Biochemist: Which surface does this 71-residue minibinder cover on its target, an acetyltransferase (GNAT) domain-containing protein from Enterobacterales?

The target sequence is MQYILTPTLNTTDQQELLFGLRRYNHTFLPPQDVGHFGVYCRDAQGVMLGGLNASIKGQWLCIDYLWVDESVRGQGMGGRLLQQAEGHAQHLGCQLSLVDTFSFQAPLFYTKLGYQTVMTLQDFPKVGMQRHYLRKDLNL

The starting binder is SRKAFLRKLYRIFREKFAIAGDDPELRKKYFFEIINYGYDEYPDPKAFEFYDELYRAFRAGGDLDEVFSRL

The predicted pose of the binder on its target:
Amino acid sequence: MQYILTPTLNTTDQQELLFGLRRYNHTFLPPQDVGHFGVYCRDAQGVMLGGLNASIKGQWLCIDYLWVDESVRGQGMGGRLLQQAEGHAQHLGCQLSLVDTFSFQAPLFYTKLGYQTVMTLQDFPKVGMQRHYLRKDLNL
Amino acid sequence: SRKAFLRKLYRIFREKFAIAGDDPELRKKYFFEIINYGYDEYPDPKAFEFYDELYRAFRAGGDLDEVFSRL
Repeated sequence: MQYILTPTLNTTDQQELLFGLRRYNHTFLPPQDVGHFGVYCRDAQGVMLGGLNASIKGQWLCIDYLWVDESVRGQGMGGRLLQQAEGHAQHLGCQLSLVDTFSFQAPLFYTKLGYQTVMTLQDFPKVGMQRHYLRKDLNL
Repeated sequence: SRKAFLRKLYRIFREKFAIAGDDPELRKKYFFEIINYGYDEYPDPKAFEFYDELYRAFRAGGDLDEVFSRL
């Protein structure tokens, strides 16, 4: 048995590890309980103005990425993207939504949309910053 | 369909393993790339059983053609 530190990741090792994890996880989380989707907004030329990537994990919607281009911020696009993701997740049977965000991002955006902070990491990723974990009950 | 997707996987395996020849590191690279493609593109419980059979055959140095012959 050898323990090998690989300072620079390679794709073969990553793929082998991923498969091992997937092989274990799918006995607990069958395919109907796991998923990924996106909601995107583009201009007439097809340029992305904003978007959201999400994961489904059992009863939970997880917001992985949310971005709105600076040129269209403050126009409610982020809220509409999030509401569409929540609606899709509700249609799939999700009860809850989870998001984690940095203190220098827009945590008030989520709280105004009904999310509640359930945990905060102090001094993350650096001293003076925080990471907020927020959840929302989609059925209320 | 599941059978159609698994036949597509078989074509990809044959193609990539022909490129790899007897190189064990390149065969390993292609095996895990292709199996994870299957998980991404056809996440079906019956397909997962088949992917597990492929993995066991690959670890044993076995013939993936034998596993695919059962389609």

Structural biologist: Mostly one face of a helix, and the loop after it. Target F19 sits in the middle, with T12, Q15 and E16 to one side and R22, R23, H26 and the loop's P31 to the other. The binder covers this strip with its second and third helices. All structures and binding effects here come from computation rather than measurement. Each mutant is compared with the reference, the best design so far, initially the starting binder.

Biochemist: What happens with N36T and F48L in the binder?

Structural biologist: The modelled interaction gets weaker. N36, in helix 2, hydrogen bonds to target R22 and to the side chain and backbone of Q15, while F48, in helix 3, rests against target H26 and P31. The mutant cannot be placed reliably on the target, so its contacts are unknown and either substitution could be responsible.

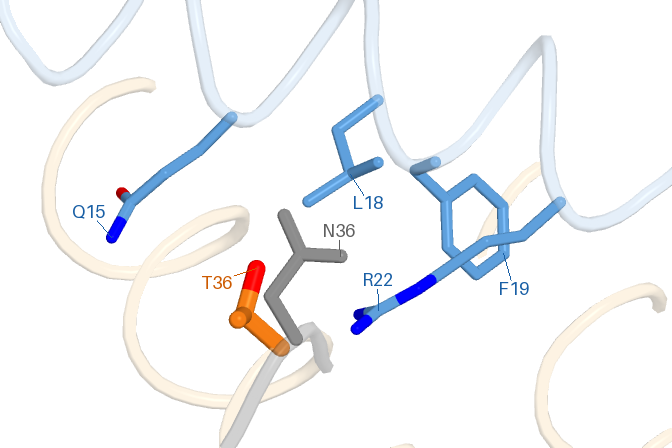
Binder N36T, with the old side chain gray, the new one orange, and target Q15, L18, F19 and R22 blue. The close-ups each come from a single predicted structure, whose polar contacts are dashed; the text counts only contacts that most of the models share.

Biochemist: And N36Q with Y51F?

Structural biologist: That pair is inferior by the score, again without a dependable binding mode. Glutamine keeps the amide but adds a carbon, which may misalign its hydrogen bonds. However, binder Y51, which only grazes target F19, loses its hydroxyl at the same time.

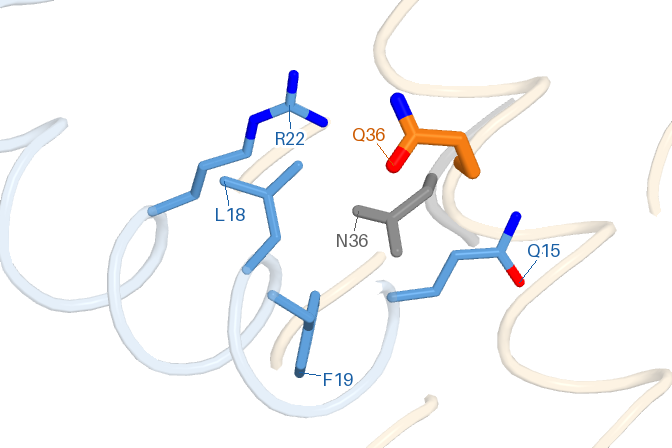
Binder N36Q beside target Q15, L18, F19 and R22.

Biochemist: What about D44N with F48Y?

Structural biologist: Predicted binding is essentially unchanged, and the reference stays. Binder loop position 44 skims target P31 either way, and Y48 meets target H26 and P31 as phenylalanine does. Binder Y39 loses its hydrogen bond to target H26 with no evident net cost.

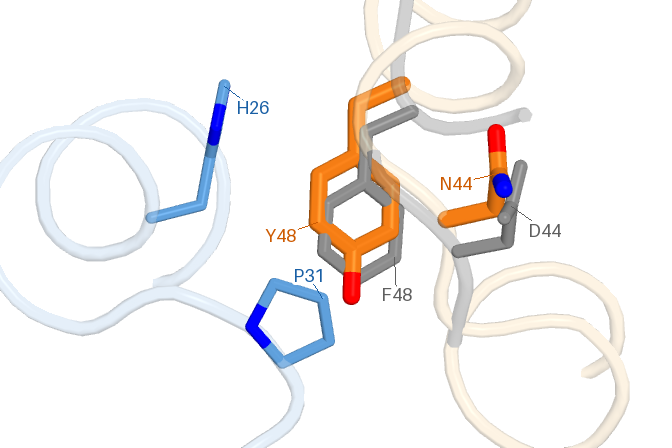
Binder F48Y and D44N near target H26 and P31.

Biochemist: How do E33Q and F48N fare?

Structural biologist: They are predicted to weaken binding, and no trustworthy complex emerges. E33 only brushes target T11 and Q15, so I suspect the exchange of the ring at 48 for a small polar group, although the two effects are not separated.

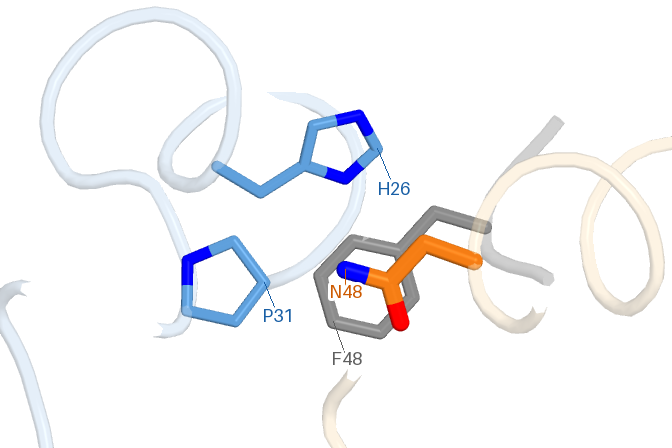
Binder F48N beside target H26 and P31.

Biochemist: What do K29E and E33D do?

Structural biologist: The modelled interaction stays about level, and neither is kept. Binder position 29 lies against target T12 despite the charge reversal, and the shorter D33 remains marginal to target T11 and Q15. This part of helix 2 seems tolerant.

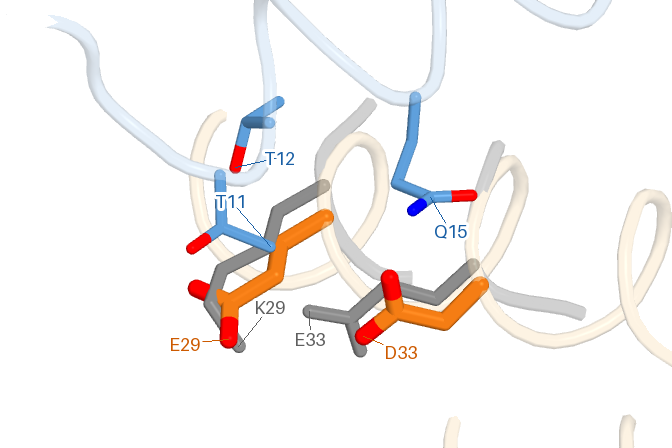
Binder K29E and E33D near target T11, T12 and Q15.

Biochemist: And K29M, F32L and N36Y together?

Structural biologist: This mutant is inferior by the score. In the reference, K29 touches target T12, F32 spans target Q15, E16 and F19, and N36 sits between target Q15 and R22. Tyrosine may be too bulky there, but the mutant's placement is uncertain and the other substitutions could contribute.

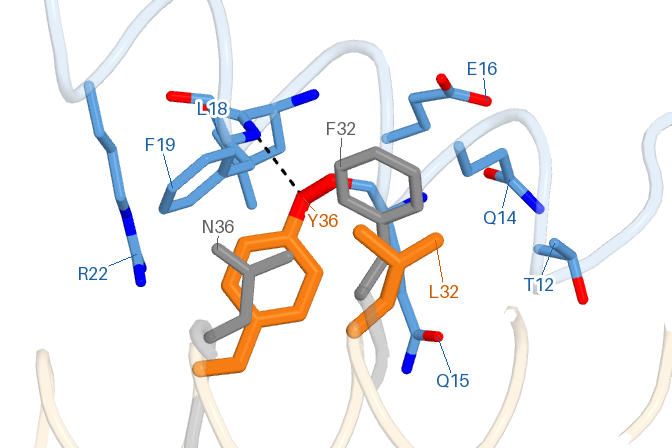
Binder N36Y and F32L with target residues including Q15, E16, F19 and R22.

Biochemist: What comes of F32Y with P45E?

Structural biologist: The modelled interaction gets much stronger, and this becomes the reference. Y32 keeps target Q15 and E16 but leaves F19, while position 45, early in helix 3, trades target P31 for H26. Binder Y39 gives up target F19 and its hydrogen bond to H26, gaining P31 and V34, and binder F48 now reaches target F19. Tyrosine may suit its polar neighbours, and removing proline may let the rings settle differently, but neither substitution can be credited alone.

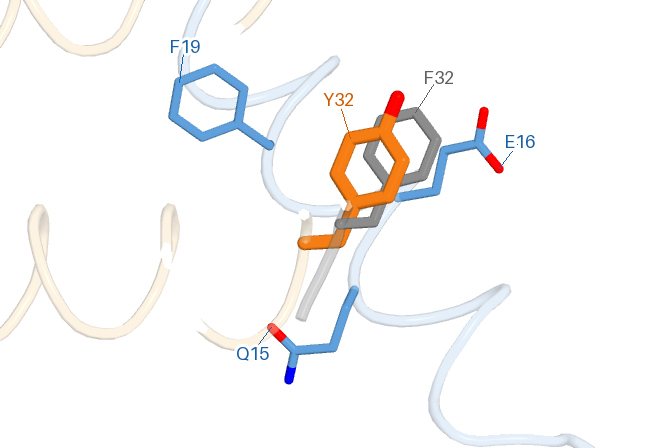
Binder F32Y beside target Q15, E16 and F19.

Biochemist: From that reference, what about D44M and Y55E?

Structural biologist: They are predicted to weaken binding greatly. Y55, in helix 3, lies against target F19 and R23; E55 still touches F19 and forms a salt bridge with R23. M44 loses a glancing contact with target P31. Elsewhere, binder N36 loses packing against target Q15 and F19, and binder Y39 leaves target V34. Those losses may outweigh the new charge pair, though which substitution causes them is unclear.

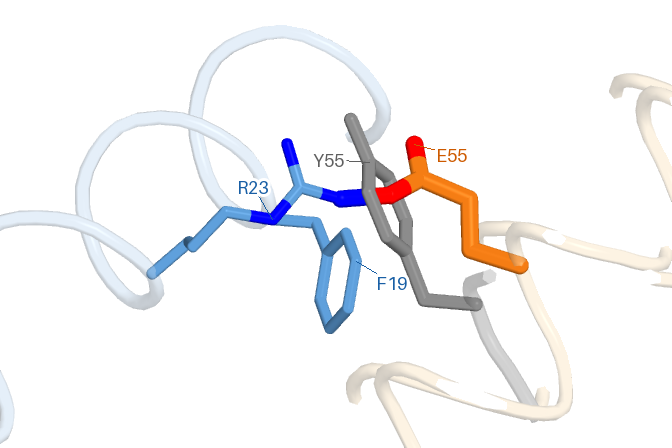
Binder Y55E beside target F19 and R23.

Biochemist: How does N36V with Y55W compare?

Structural biologist: It is far inferior by the score, with no reliable bound arrangement. Valine's side chain cannot reproduce the hydrogen bonds to target Q15 and R22, and tryptophan may crowd target F19 and R23.

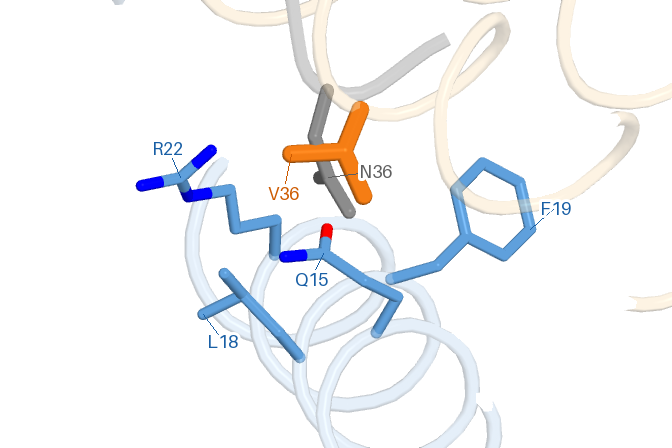
Binder N36V near target Q15, L18, F19 and R22.

Biochemist: And E33Q, N36W and P43F?

Structural biologist: The modelled interaction gets much weaker, leaving the binder's position unresolved. A large indole replaces the compact amide at 36. The binder loop also loses P43, which touches target P31 and shares a backbone hydrogen bond with target Q32. Either change seems likelier to matter than the peripheral E33Q.

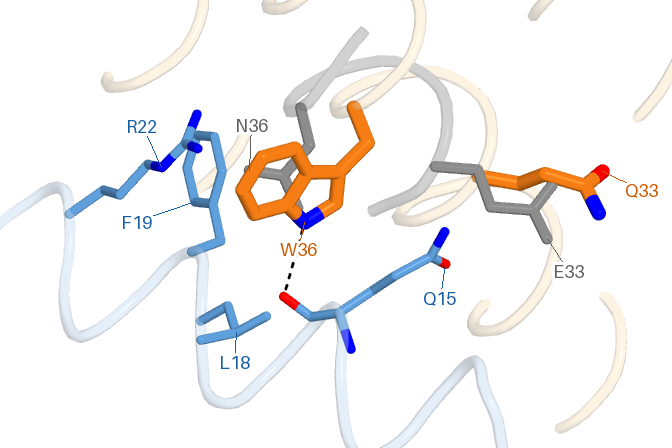
Binder N36W and E33Q near target Q15, L18, F19 and R22.

Biochemist: What is the effect of K29E with Y39L?

Structural biologist: Predicted binding weakens sharply. Y39, in helix 2, reaches target R22, P31 and V34, whereas leucine retains only R22. Packing also disappears between binder N36 and target Q15, and between binder F48 and target F19. E29 still touches target T12 and appears harmless in the earlier mutant, so I infer that the ring's reach to the target loop matters.

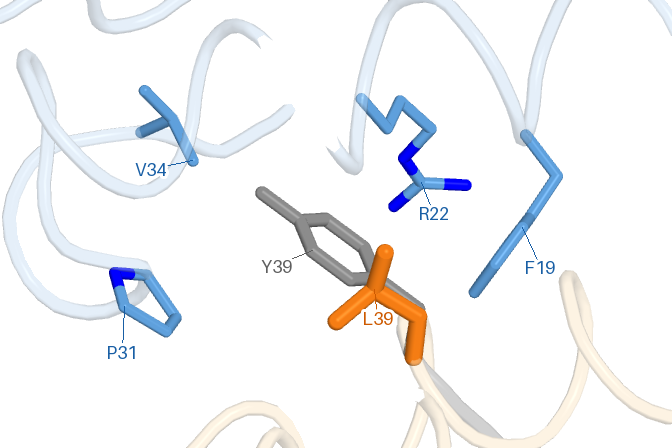
Binder Y39L with target F19, R22, P31 and V34.

Biochemist: What about I35L and N36L?

Structural biologist: By the score they are far inferior, and the complex is too uncertain to interpret. I35 normally leans on target F19, a fit that different branching could disturb. L36 is roughly asparagine's shape without its polar groups, suggesting that shape alone may not suffice.

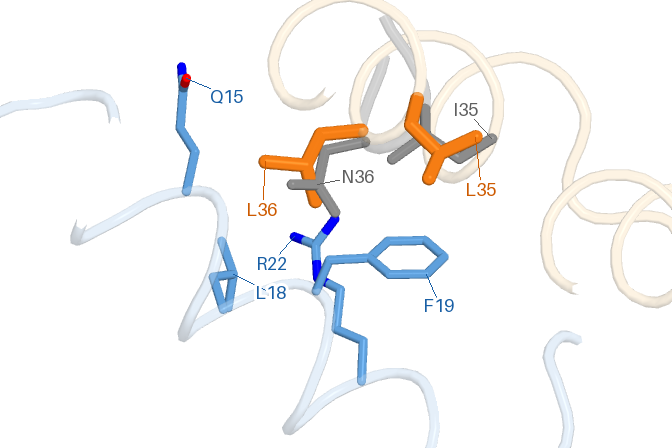
Binder N36L and I35L beside target Q15, L18, F19 and R22.

Biochemist: And K29H with N36Y?

Structural biologist: This pair is predicted to weaken binding greatly, with no credible placement. Since the contact between binder position 29 and target T12 survives a charge reversal, the likelier cause is a bulky ring where asparagine bonds to target Q15 and R22.

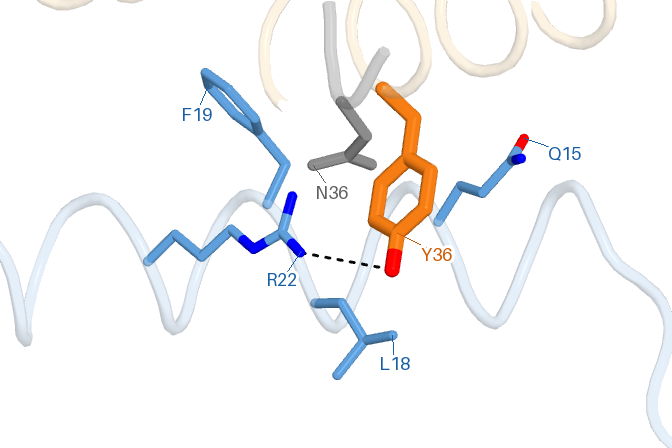
Binder N36Y with target Q15, L18, F19 and R22.

Biochemist: How do N36S and E45M fare?

Structural biologist: The modelled interaction gets far weaker, and the new contacts cannot be read reliably. Serine can hydrogen bond but may be too short to link target Q15 and R22. Replacing E45, which lies against target H26, may also cost something.

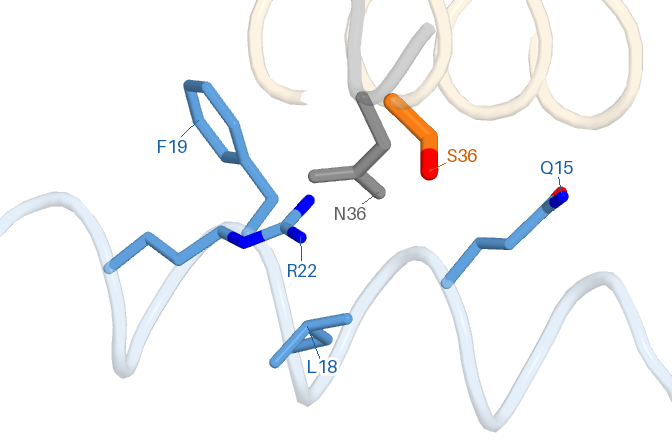
Binder N36S near target Q15, L18, F19 and R22.

Biochemist: What happens with D52I, Y55E and A57Q?

Structural biologist: The mutant is superior by the score, and all three carry forward into the reference. I52 packs against target R23 in place of a salt bridge, while E55 takes up a bridge to R23 and keeps touching target F19. Binder position 57 has no lasting contact either way. Binder R59 approaches the like charge of target R23, binder N36 leaves target F19, and binder Y39 leaves target V34, so the contacts explain the gain only partly. Y55E also occurs in the much weaker predicted complex with D44M, so context seems decisive: perhaps it works best when position 52 offers a nonpolar surface instead of a competing acid.

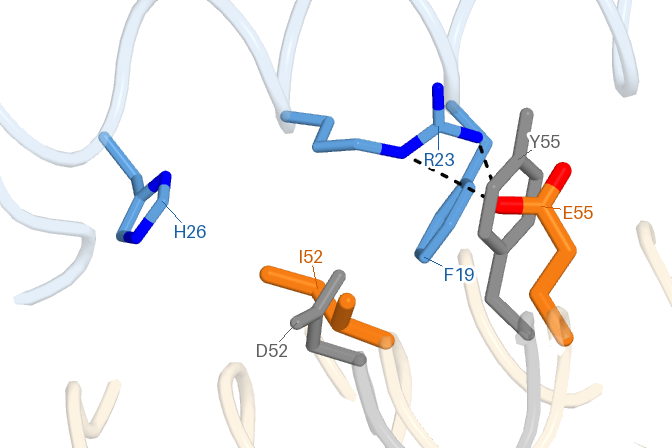
Binder Y55E and D52I beside target F19, R23 and H26.

Biochemist: And E53K with R56D?

Structural biologist: They are predicted to strengthen binding, and both join the reference. R56 has no stable target contact beforehand, whereas D56 forms a salt bridge with target R23. Binder position 53 stays off the interface. Swapping a positive charge for a negative one beside that arginine is the plausible cause, though it is not isolated.

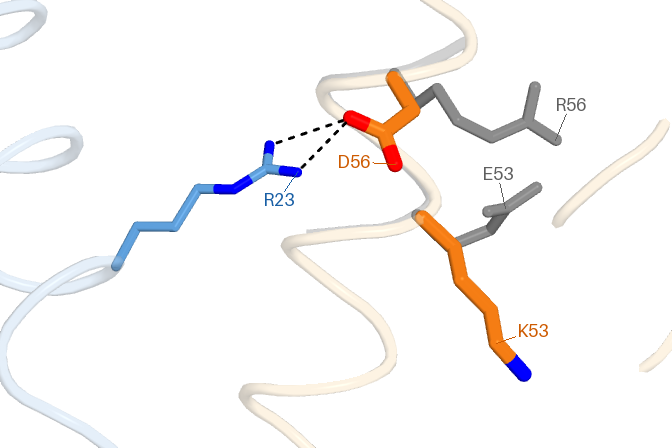
Binder R56D and E53K with target R23.

Biochemist: What do K29S and F48P do?

Structural biologist: The modelled interaction gets weaker, so neither is kept. In this reference F48 contacts target F19, R22, R23, H26 and P31, while proline keeps only H26 and P31 and may strain helix 3. S29 adds a hydrogen bond to target T12, and binder I52 gains target F19, but these apparently fail to compensate.

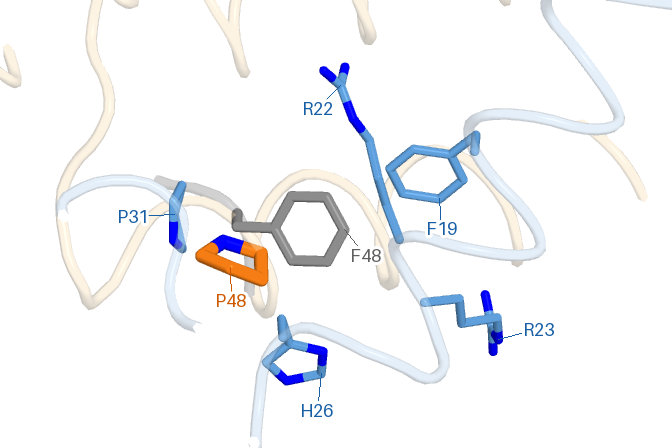
Binder F48P with target F19, R22, R23, H26 and P31.

Biochemist: Which design is best overall?

Structural biologist: The one carrying F32Y, P45E, D52I, E53K, Y55E, R56D and A57Q, which is far superior to the start by the score. Its interface is confidently predicted. In it, binder Y32 touches target F19, binder E45 makes a backbone hydrogen bond to target Q32, and binder R59 pairs with target E16.

Its sequence is SRKAFLRKLYRIFREKFAIAGDDPELRKKYFYEIINYGYDEYPDEKAFEFYIKLEDQFRAGGDLDEVFSRL

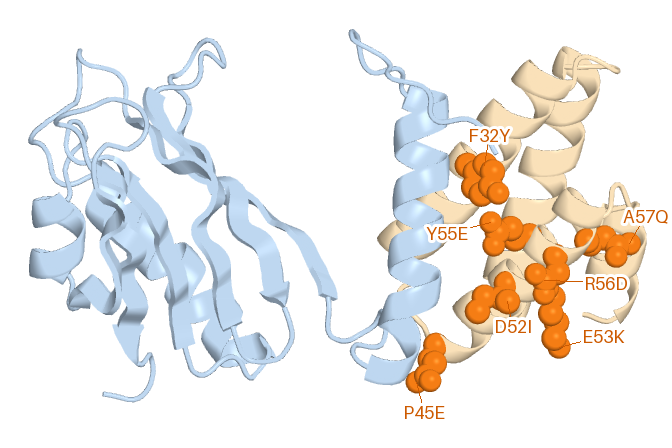
The final complex, with the target pale blue, the binder pale orange and side chains that differ from the start as orange spheres.

Biochemist: So what does this target want from a binder?

Structural biologist: The predictions favor asparagine at binder position 36, hydrogen bonded to target Q15 and R22. Every mutant replacing it fares worse, although each carries other substitutions too. They favor aromatic rings at binder positions 39 and 48, spanning the target's helix and loop, with binder I35 against target F19 and with Y32 and E45 taken as a pair.

Around that core, they favor complementary charges: binder K28 and R59 facing target E16, binder D40 facing target R22, and binder E55 and D56 facing target R23 alongside the nonpolar I52. Binder positions 29 and 33 look more forgiving. The changes to avoid, on these predictions, are resizing or removing the amide at 36, trading the rings at 39 and 48 for smaller side chains, and adding a salt bridge without regard to the packing around it.